# Designing a minibinder for an Agenet domain-containing protein

The target is an Agenet domain-containing protein from Ranunculales.

Target sequence: MDFKRGDRVEISSKEEGFVGSYYSATILAKLAPTNELWVEYETLCQEEDEKKLLREIVDVKNVRPFPPEVKLSEYSLLDKVDAYDNDGWWVGRISAVLDDSMYYVYFESCRDEIAYPADKLRIHQEFDKGKWSVTNHKWS

Starting binder: MLKPLTKEEKKALIKVAYEIMKKDGVSLKEFKSIMEKNIKKYPEEQQKEFYELLDEYVEYANQ

This is the structural model for those sequences.
Amino acid sequence: MDFKRGDRVEISSKEEGFVGSYYSATILAKLAPTNELWVEYETLCQEEDEKKLLREIVDVKNVRPFPPEVKLSEYSLLDKVDAYDNDGWWVGRISAVLDDSMYYVYFESCRDEIAYPADKLRIHQEFDKGKWSVTNHKWS
Amino acid sequence: MLKPLTKEEKKALIKVAYEIMKKDGVSLKEFKSIMEKNIKKYPEEQQKEFYELLDEYVEYANQ
């Protein structure tokens, strides 16, 4: 994937407590000769100064473009979704459909179930070999 | 864990990173801190040489 300065991307985290999350960032530079990128996060701030956005070097394999918008009028039970919370998108599944465009989302990693309004959700997408896809249902 | 680098690749990364980060307003002290955190992502056997090269570069750049 060929990234350039100004591209909006998402960074996946492998750190404890953050598995299954994506954080939005902007590409600042590619750091030749390695496959590393210099990025600035959109909302995460520096630990030493909360007025400054966090910048860091990330491995290109943890970077994906910001996903395309998928317009859904509603979500269905068992849909794989990302819930926006704590400055990131967290992968889960719709575990209950509630009134007023509210949904329970189950997060397998922490075995927790949290309600979100539809405007805090997006359909989960995978980026592979330059192509976006929605997760296939296992029983179809 | 990032792939091992040759000595020349480590030197090049350090130099390129500082030239870029300096243009983004990163001080030499901030640069050193950012690189020290990044070096921890490499295999442990790589880190000693990397830190030594970083220290050498920071000393040179501080002239």
């Amino acid at each position: 994937m060929d990234f350039k300065r100004g591209d909006r991307v998402e960074i996946s985290s492998k750190e404890e407590g953050f598995v299954g999350s994506y954080y939005s960032a902007t590409i600042l530079a590619k750091l030749a000769p390695t496959n590393e990128l210099w990025v600035e996060y959109e909302t995460l701030c520096q630990e030493e100064d909360e007025k400054k956005l966090l910048r860091e070097i990330v491995d290109v394999k943890n970077v994906r473009p910001f996903p395309p918008e998928v317009k859904l009028s509603e979500y269905s039970l068992l849909d794989k979704v990302d819930a926006y919370d704590n400055d990131g998108w967290w992968v889960g599944r719709i575990s209950a459909v509630l009134d007023d465009s509210m949904y329970y989302v189950y997060f397998e990693s922490c075995r927790d179930e949290i309600a979100y309004p539809a405007d805090k959700l997006r359909i989960h997408q995978e980026f592979d070999k330059g192509k976006w896809s929605v997760t296939n249902h296992k029983w179809s | 864990m990032l792939k091992p680098l040759t000595k020349e690749e480590k030197k090049a990364l350090i130099k390129v990173a500082y030239e870029i980060m300096k243009k983004d307003g990163v001080s030499l002290k901030e640069f050193k801190s950012i690189m020290e955190k990044n070096i921890k992502k490499y295999p442990e056997e790589q880190q000693k040489e990397f830190y030594e090269l970083l220290d050498e570069y920071v000393e040179y750049a501080n002239q």

All structures and binding effects described here are computed predictions, not measurements.

## The first helix and the target's Pro33 loop

Give me a call on E9Q with A12G: keep, cut, or indifferent?

Result: Cut; predicted binding worsens. In the binder's first helix, Ala12 rests against target Pro33, whereas Gly12 only grazes target Ala32 and Pro33. Position 9 brushes that proline either way. Glycine removes a packing methyl group and tends to loosen helices, a plausible cause, though this trial cannot separate the substitutions.

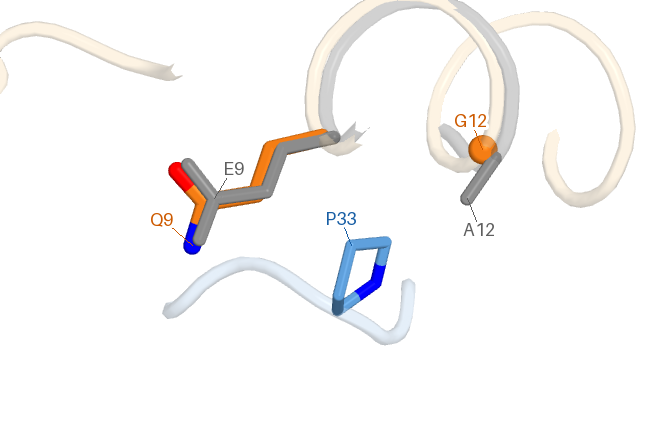
A12G and E9Q near target Pro33, with old side chains in gray, new ones in orange and target residues in blue. Throughout, dashed lines are the polar contacts of just the one model drawn; the text goes by what most predictions agree on, which may be fewer bonds.

Were the binder to carry L2N and L13M, how would it fare relative to the parent sequence, meaning the best design so far?

Result: Likely better, and both substitutions carry forward. The binder's loop residue Leu2 lies against target Glu36 and Asp59, while Asn2 finds no lasting partner. Met13 keeps the leucine's contact with target Thr34 but loses Leu31, and binder Tyr42 gains packing against target Glu36. Removing a greasy side chain from beside two acids may help, but the contacts do not clearly explain the gain.

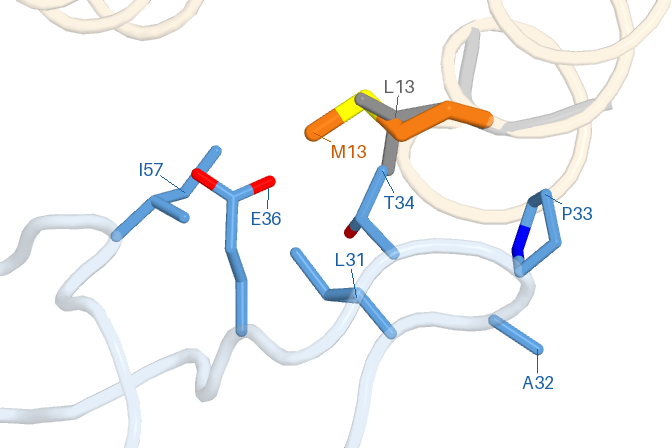
L13M beside target Leu31, Ala32, Pro33 and Thr34.

## The Trp38 patch and its surroundings

Would M21Q with I34M be expected to leave the binder binding any differently from the parent sequence?

Result: Yes, it is predicted to bind far more weakly. Met21 in the first helix and Ile34 in the second both press on target Trp38 and Ile57. The variant cannot be placed reliably on the target, so its contacts are unknown. A polar amide at 21 may suit this hydrophobic patch poorly.

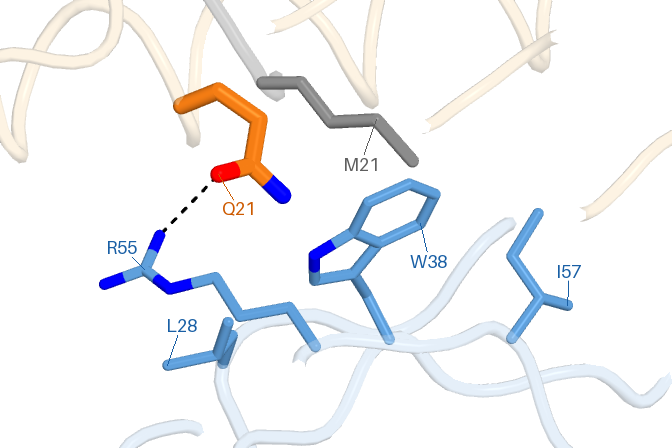
M21Q near target Trp38 and Ile57.

Is the variant with E30R and K37Q worth synthesizing, if it must be predicted to bind more tightly?

Result: No, it is predicted to bind worse. In the second helix, Glu30 only skims target Gln46, and Lys37 skims target Glu48. Arg30 forms a salt bridge with that glutamate, while Gln37 has no stable contact. The contacts leave the decline unexplained: a new salt bridge does not guarantee a better design.

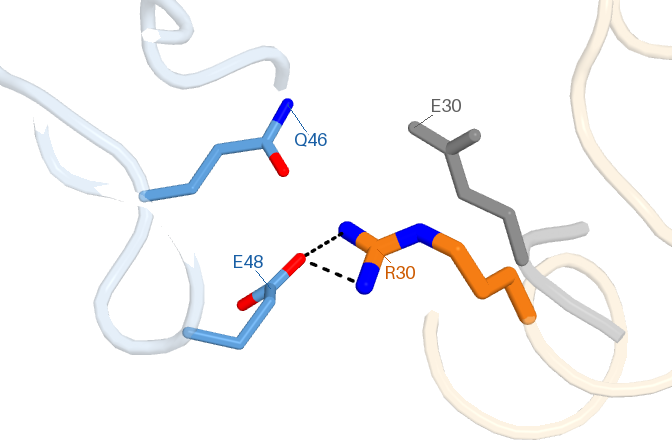
E30R near target Gln46 and Glu48.

## The rim from Ala32 to Glu36

Good or bad for binding: M13L with V16S?

Result: Good, by prediction, and this becomes the parent sequence. Leu13 regains target Leu31 alongside Thr34. Where Val16 hardly reaches target Ala32, Ser16 hydrogen-bonds to its backbone, a natural job for a small hydroxyl. Binder Asn2 also gains a hydrogen bond to target Glu36, while binder Tyr42 loses its packing there. Either substitution could contribute.

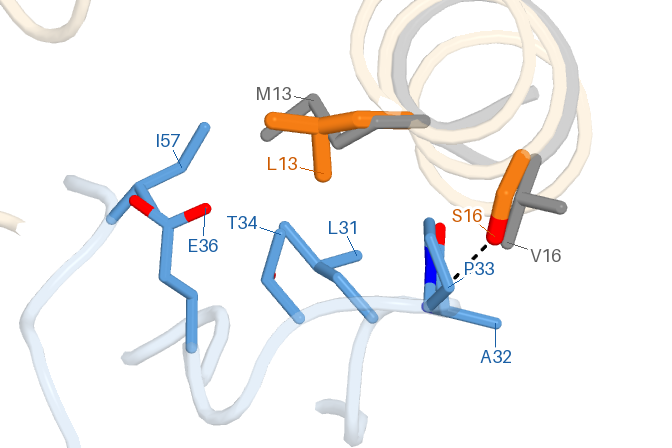
M13L and V16S along target Leu31 through Thr34.

What is the call on E9I with K37P: keep, cut, or indifferent?

Result: Cut; modelled binding worsens. Ile9 sits against target Pro33 just as Glu9 does, and Pro37 gives up the lysine's faint touch on target Leu54. Binder Asn2 loses its bond to target Glu36, and binder Ile20 leaves target Ala29. Proline lacks the backbone hydrogen a helix needs, so it may disturb the second helix.

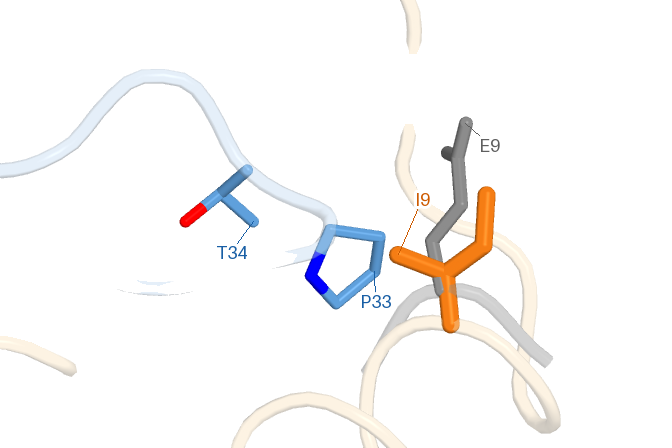
E9I beside target Pro33 and Thr34.

## The charged borders at Arg5 and Glu36

With D24E and N38H, how would the binder fare against the parent sequence?

Result: Likely on par, so the parent stays. At the end of the first helix, Glu24 retains the aspartate's salt bridge to target Arg5 but loses its hydrogen bond to target Trp38. In the second helix, Asn38 hydrogen-bonds to target Glu36 and leans on Ile57. His38 does both, also packing on that glutamate and bonding to the isoleucine's backbone. Binder Glu30 gains a hydrogen bond to target Gln46. Gains and losses may cancel.

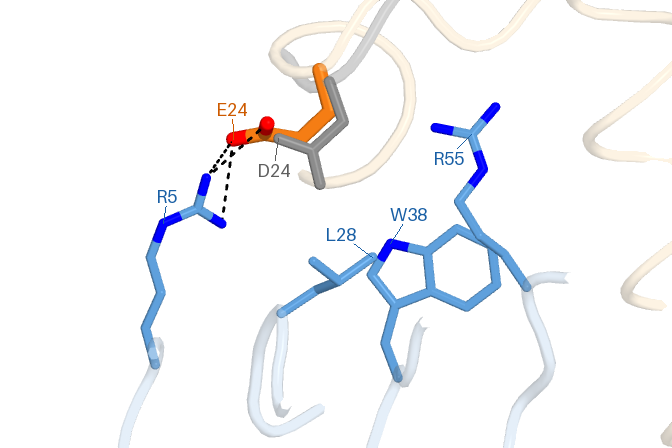
D24E near target Arg5, Trp38 and Arg55.

Would N2Y with N38P change how the binder holds the target?

Result: Yes, the expected hold is much weaker. Tyr2 keeps the hydrogen bond to target Glu36, packs against Glu36 and Asp59, and bonds to the latter's backbone. Pro38, however, retains only target Ile57. Binder Lys41 and Tyr42 lose their bonds to the target's Ile57 backbone and Glu36, respectively, and binder Ala12 leaves target Pro33. A proline-distorted helix could outweigh anything the tyrosine adds.

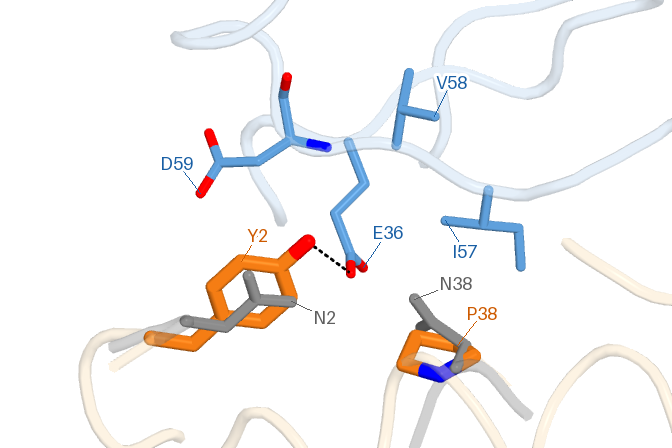
N2Y and N38P near target Glu36, Ile57 and Asp59.

## The strand surface of Leu31, Trp38 and Ile57

Is M21T with E30R worth making if the goal is higher predicted affinity?

Result: No, it is expected to bind worse. Thr21 reaches target Trp38 but, unlike methionine, misses Ile57. Arg30 merely brushes target Gln46 and Glu48, and binder Ile20 picks up target Leu31. Short, polar threonine may cover the hydrophobic patch poorly, although E30R has now appeared in two unfavorable pairs and could share responsibility.

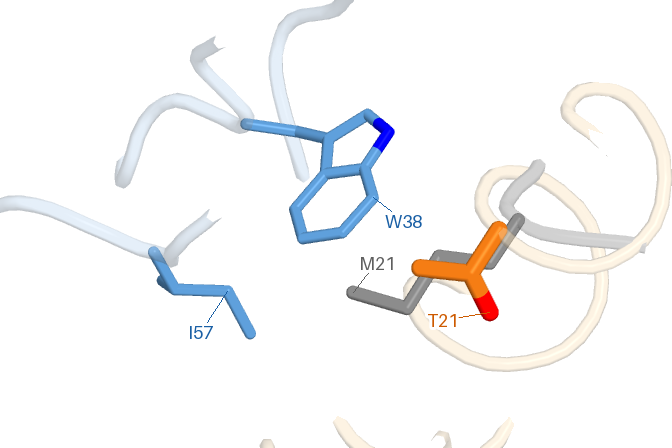
M21T beside target Trp38 and Ile57.

Are I20M and I34E good or bad for binding?

Result: Neither, in the prediction, and the parent stays. Met20 extends the first helix's contact from target Ala29 to Leu31 as well. Glu34 abandons the isoleucine's packing on target Trp38 and Ile57 and only just reaches Arg55. Either the methionine compensates, or position 34 is more tolerant than its contacts suggest.

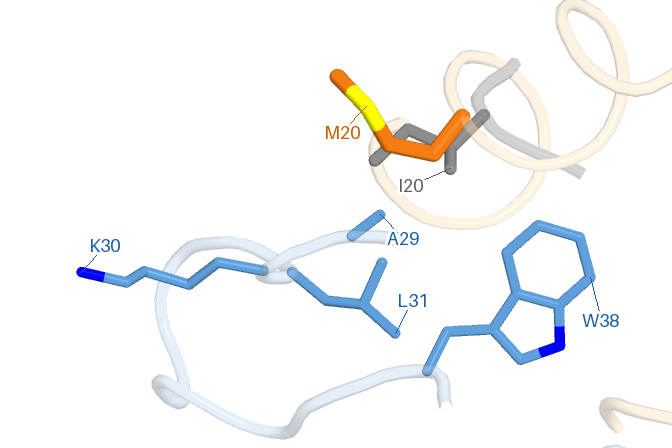
I20M near target Ala29, Lys30, Leu31 and Trp38.

Keep, cut, or indifferent: S16D with N38Q?

Result: Cut; computed binding worsens. Asp16 preserves the hydrogen bond to the target's Ala32 backbone and adds packing there. Gln38 contacts target Glu36 and Ile57 as asparagine does. These contacts do not account for the loss, though stripping water from a charged aspartate may be costly.

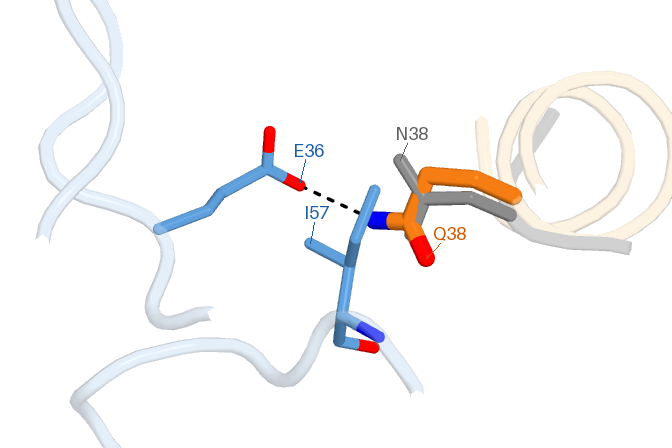
N38Q beside target Glu36 and Ile57.

How would a binder carrying M21F and Y42L compare with the parent sequence?

Result: Likely far worse. Phe21 still meets target Trp38 and Ile57, but Leu42, in the loop after the second helix, cannot replace the tyrosine's hydrogen bond to target Glu36. Binder Asn2, Ala12 and Leu13 also lose target Glu36, Pro33 and Leu31, respectively. The missing hydroxyl, a rigid ring shifting the fit, or both could be responsible.

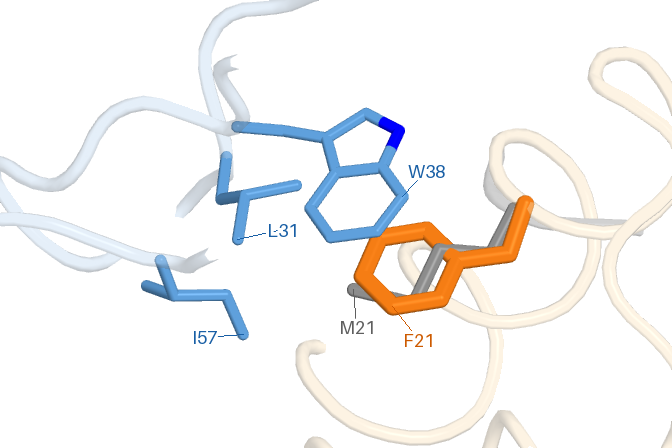
M21F among target Leu31, Trp38 and Ile57.

Would A17Y with I34M be expected to make the binder bind any differently?

Result: No, essentially no differently in the model, so the parent stays. In the first helix, Tyr17 keeps alanine's contact with target Leu31, reaches Ile57, and hydrogen-bonds to Thr34 and Glu36. Met34 holds target Trp38 but trades Ile57 for Arg55. Binder Ile20 gains target Leu31, and binder Glu30 engages target Gln46 and Arg55. Meanwhile, binder Leu5, Glu9 and Ala12 leave the target's Pro33–Thr34 loop, perhaps offsetting the gains. That I34M is tolerated here casts suspicion on M21Q in the earlier pairing.

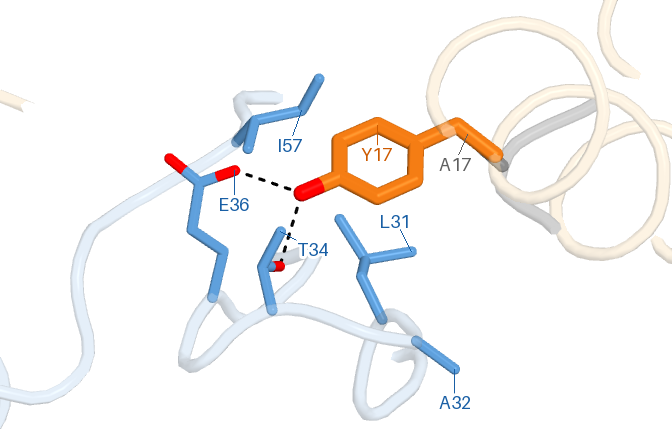
A17Y near target Leu31, Thr34, Glu36 and Ile57.

## Where both helices meet Glu36 and Ile57

Does the variant with N38F and Y42Q merit synthesis, judging by its predicted affinity?

Result: No, its computed binding is weaker. Phe38 lies against target Glu36 and Ile57 without a hydrogen bond, and Gln42 has no consistent partner. Binder Asn2 also loses target Glu36, and binder Lys41 loses the target's Ile57 backbone. The glutamate is stripped of its hydrogen-bond donors, which plausibly explains the decline.

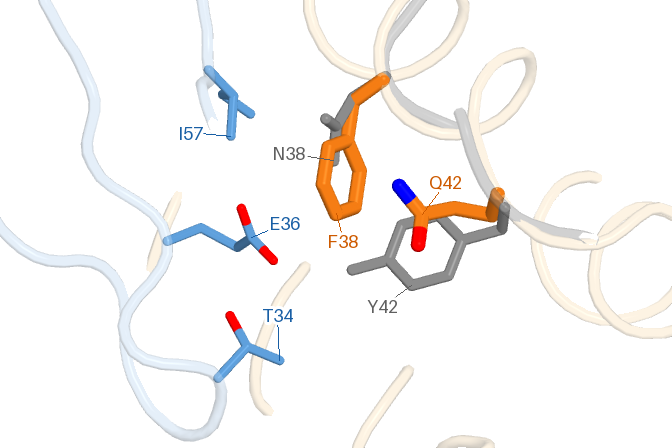
N38F and Y42Q near target Thr34, Glu36 and Ile57.

Good or bad for binding: L13I with K41F?

Result: Bad, by a large predicted margin. Ile13 keeps target Thr34 but swaps Leu31 for Pro33. Phe41, in the second helix, gives up the lysine's bond to the target's Ile57 backbone and settles against target Lys14 and Glu15. Binder Glu30 gains target Gln46, but binder Asn2, Leu5 and Glu9 lose target Glu36, Thr34 and Pro33, respectively. Changes this widespread suggest a shifted fit.

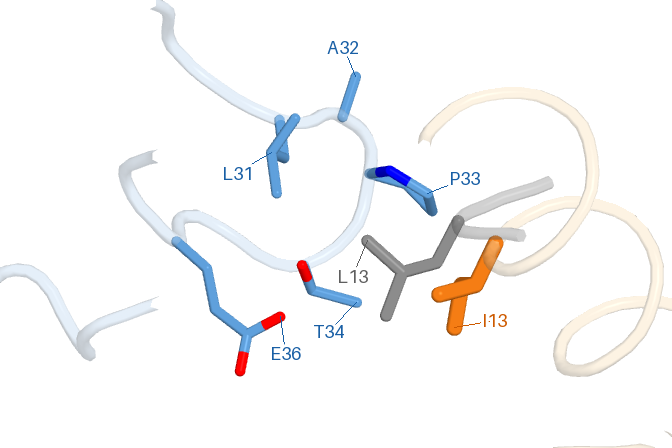
L13I beside target Leu31, Pro33 and Thr34.

Give me a call on M21L with N38R: keep, cut, or indifferent?

Result: Keep; predicted binding improves, making this the parent sequence. Arg38 packs against target Glu36 and Ile57 and, where asparagine offers a neutral hydrogen bond, forms salt bridges with both Glu36 and Asp59. Leu21 retains target Trp38 but not Ile57. Binder Ile20 moves from target Ala29 to Leu31, which binder Ala17 releases, and binder Asn2 loses target Glu36. Charge pairing is an appealing explanation, but neither substitution is tested alone.

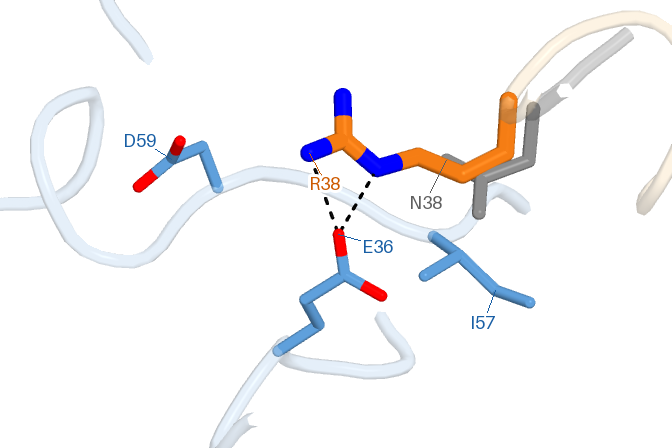
N38R near target Glu36, Ile57 and Asp59.

Were the binder to carry L13I and I34V, how would it fare relative to the parent sequence?

Result: Likely worse. The smaller Val34 still meets target Trp38 and Ile57, while Ile13 keeps target Thr34 but loses Leu31. Binder Leu5, Glu9 and Ala12 come away from the target's Pro33–Thr34 loop, despite new hydrogen bonds from binder Glu30 and Arg38 to target Gln46 and Thr34, respectively. Both L13I variants lose contacts on this loop, suggesting that branching near the backbone fits poorly here.

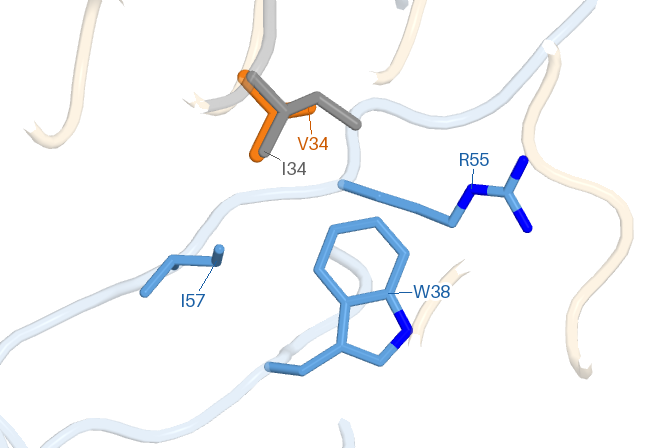
I34V near target Trp38, Arg55 and Ile57.

## The interface as a whole

The best design carries L2N, V16S, M21L and N38R. It is predicted to bind far better than the starting binder, with a confidently modelled interface.

Final binder: MNKPLTKEEKKALIKSAYEILKKDGVSLKEFKSIMEKRIKKYPEEQQKEFYELLDEYVEYANQ

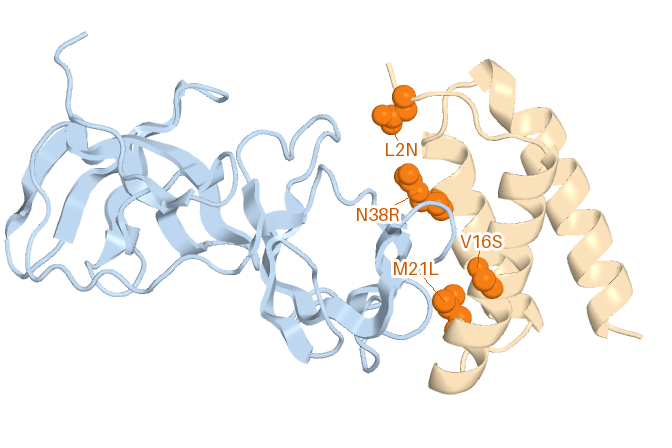
The final complex, with the target in pale blue, the binder in pale orange and side chains that differ from the start as orange spheres.

Because substitutions come in pairs, preferences at single positions remain inferences. The predictions favor hydrophobic cover for target Leu31, Trp38 and Ile57, supplied by binder Leu13, Ile20, Leu21, Val26 and Ile34. Position 21 appears to want a flexible nonpolar side chain, while 34 seems more forgiving. Along the target's Ala32–Thr34 loop, they favor packing from binder Leu5, Glu9, Ala12 and Leu13, with a small, neutral hydrogen-bonding residue at 16.

At the charged borders, they favor arginine at binder position 38 facing target Glu36 and Asp59, the Tyr42 hydroxyl on that glutamate, and an acid at 24 facing target Arg5. In the final model, binder Glu30 and Lys37 add salt bridges to target Arg55 and Glu48, respectively.

The predictions discourage proline in the second helix, glycine at 12, isoleucine at 13, polar or aromatic residues at 21, arginine at 30, phenylalanine at 41 and the loss of Tyr42. Above all, they favor added contacts that leave the existing fit of both helices intact.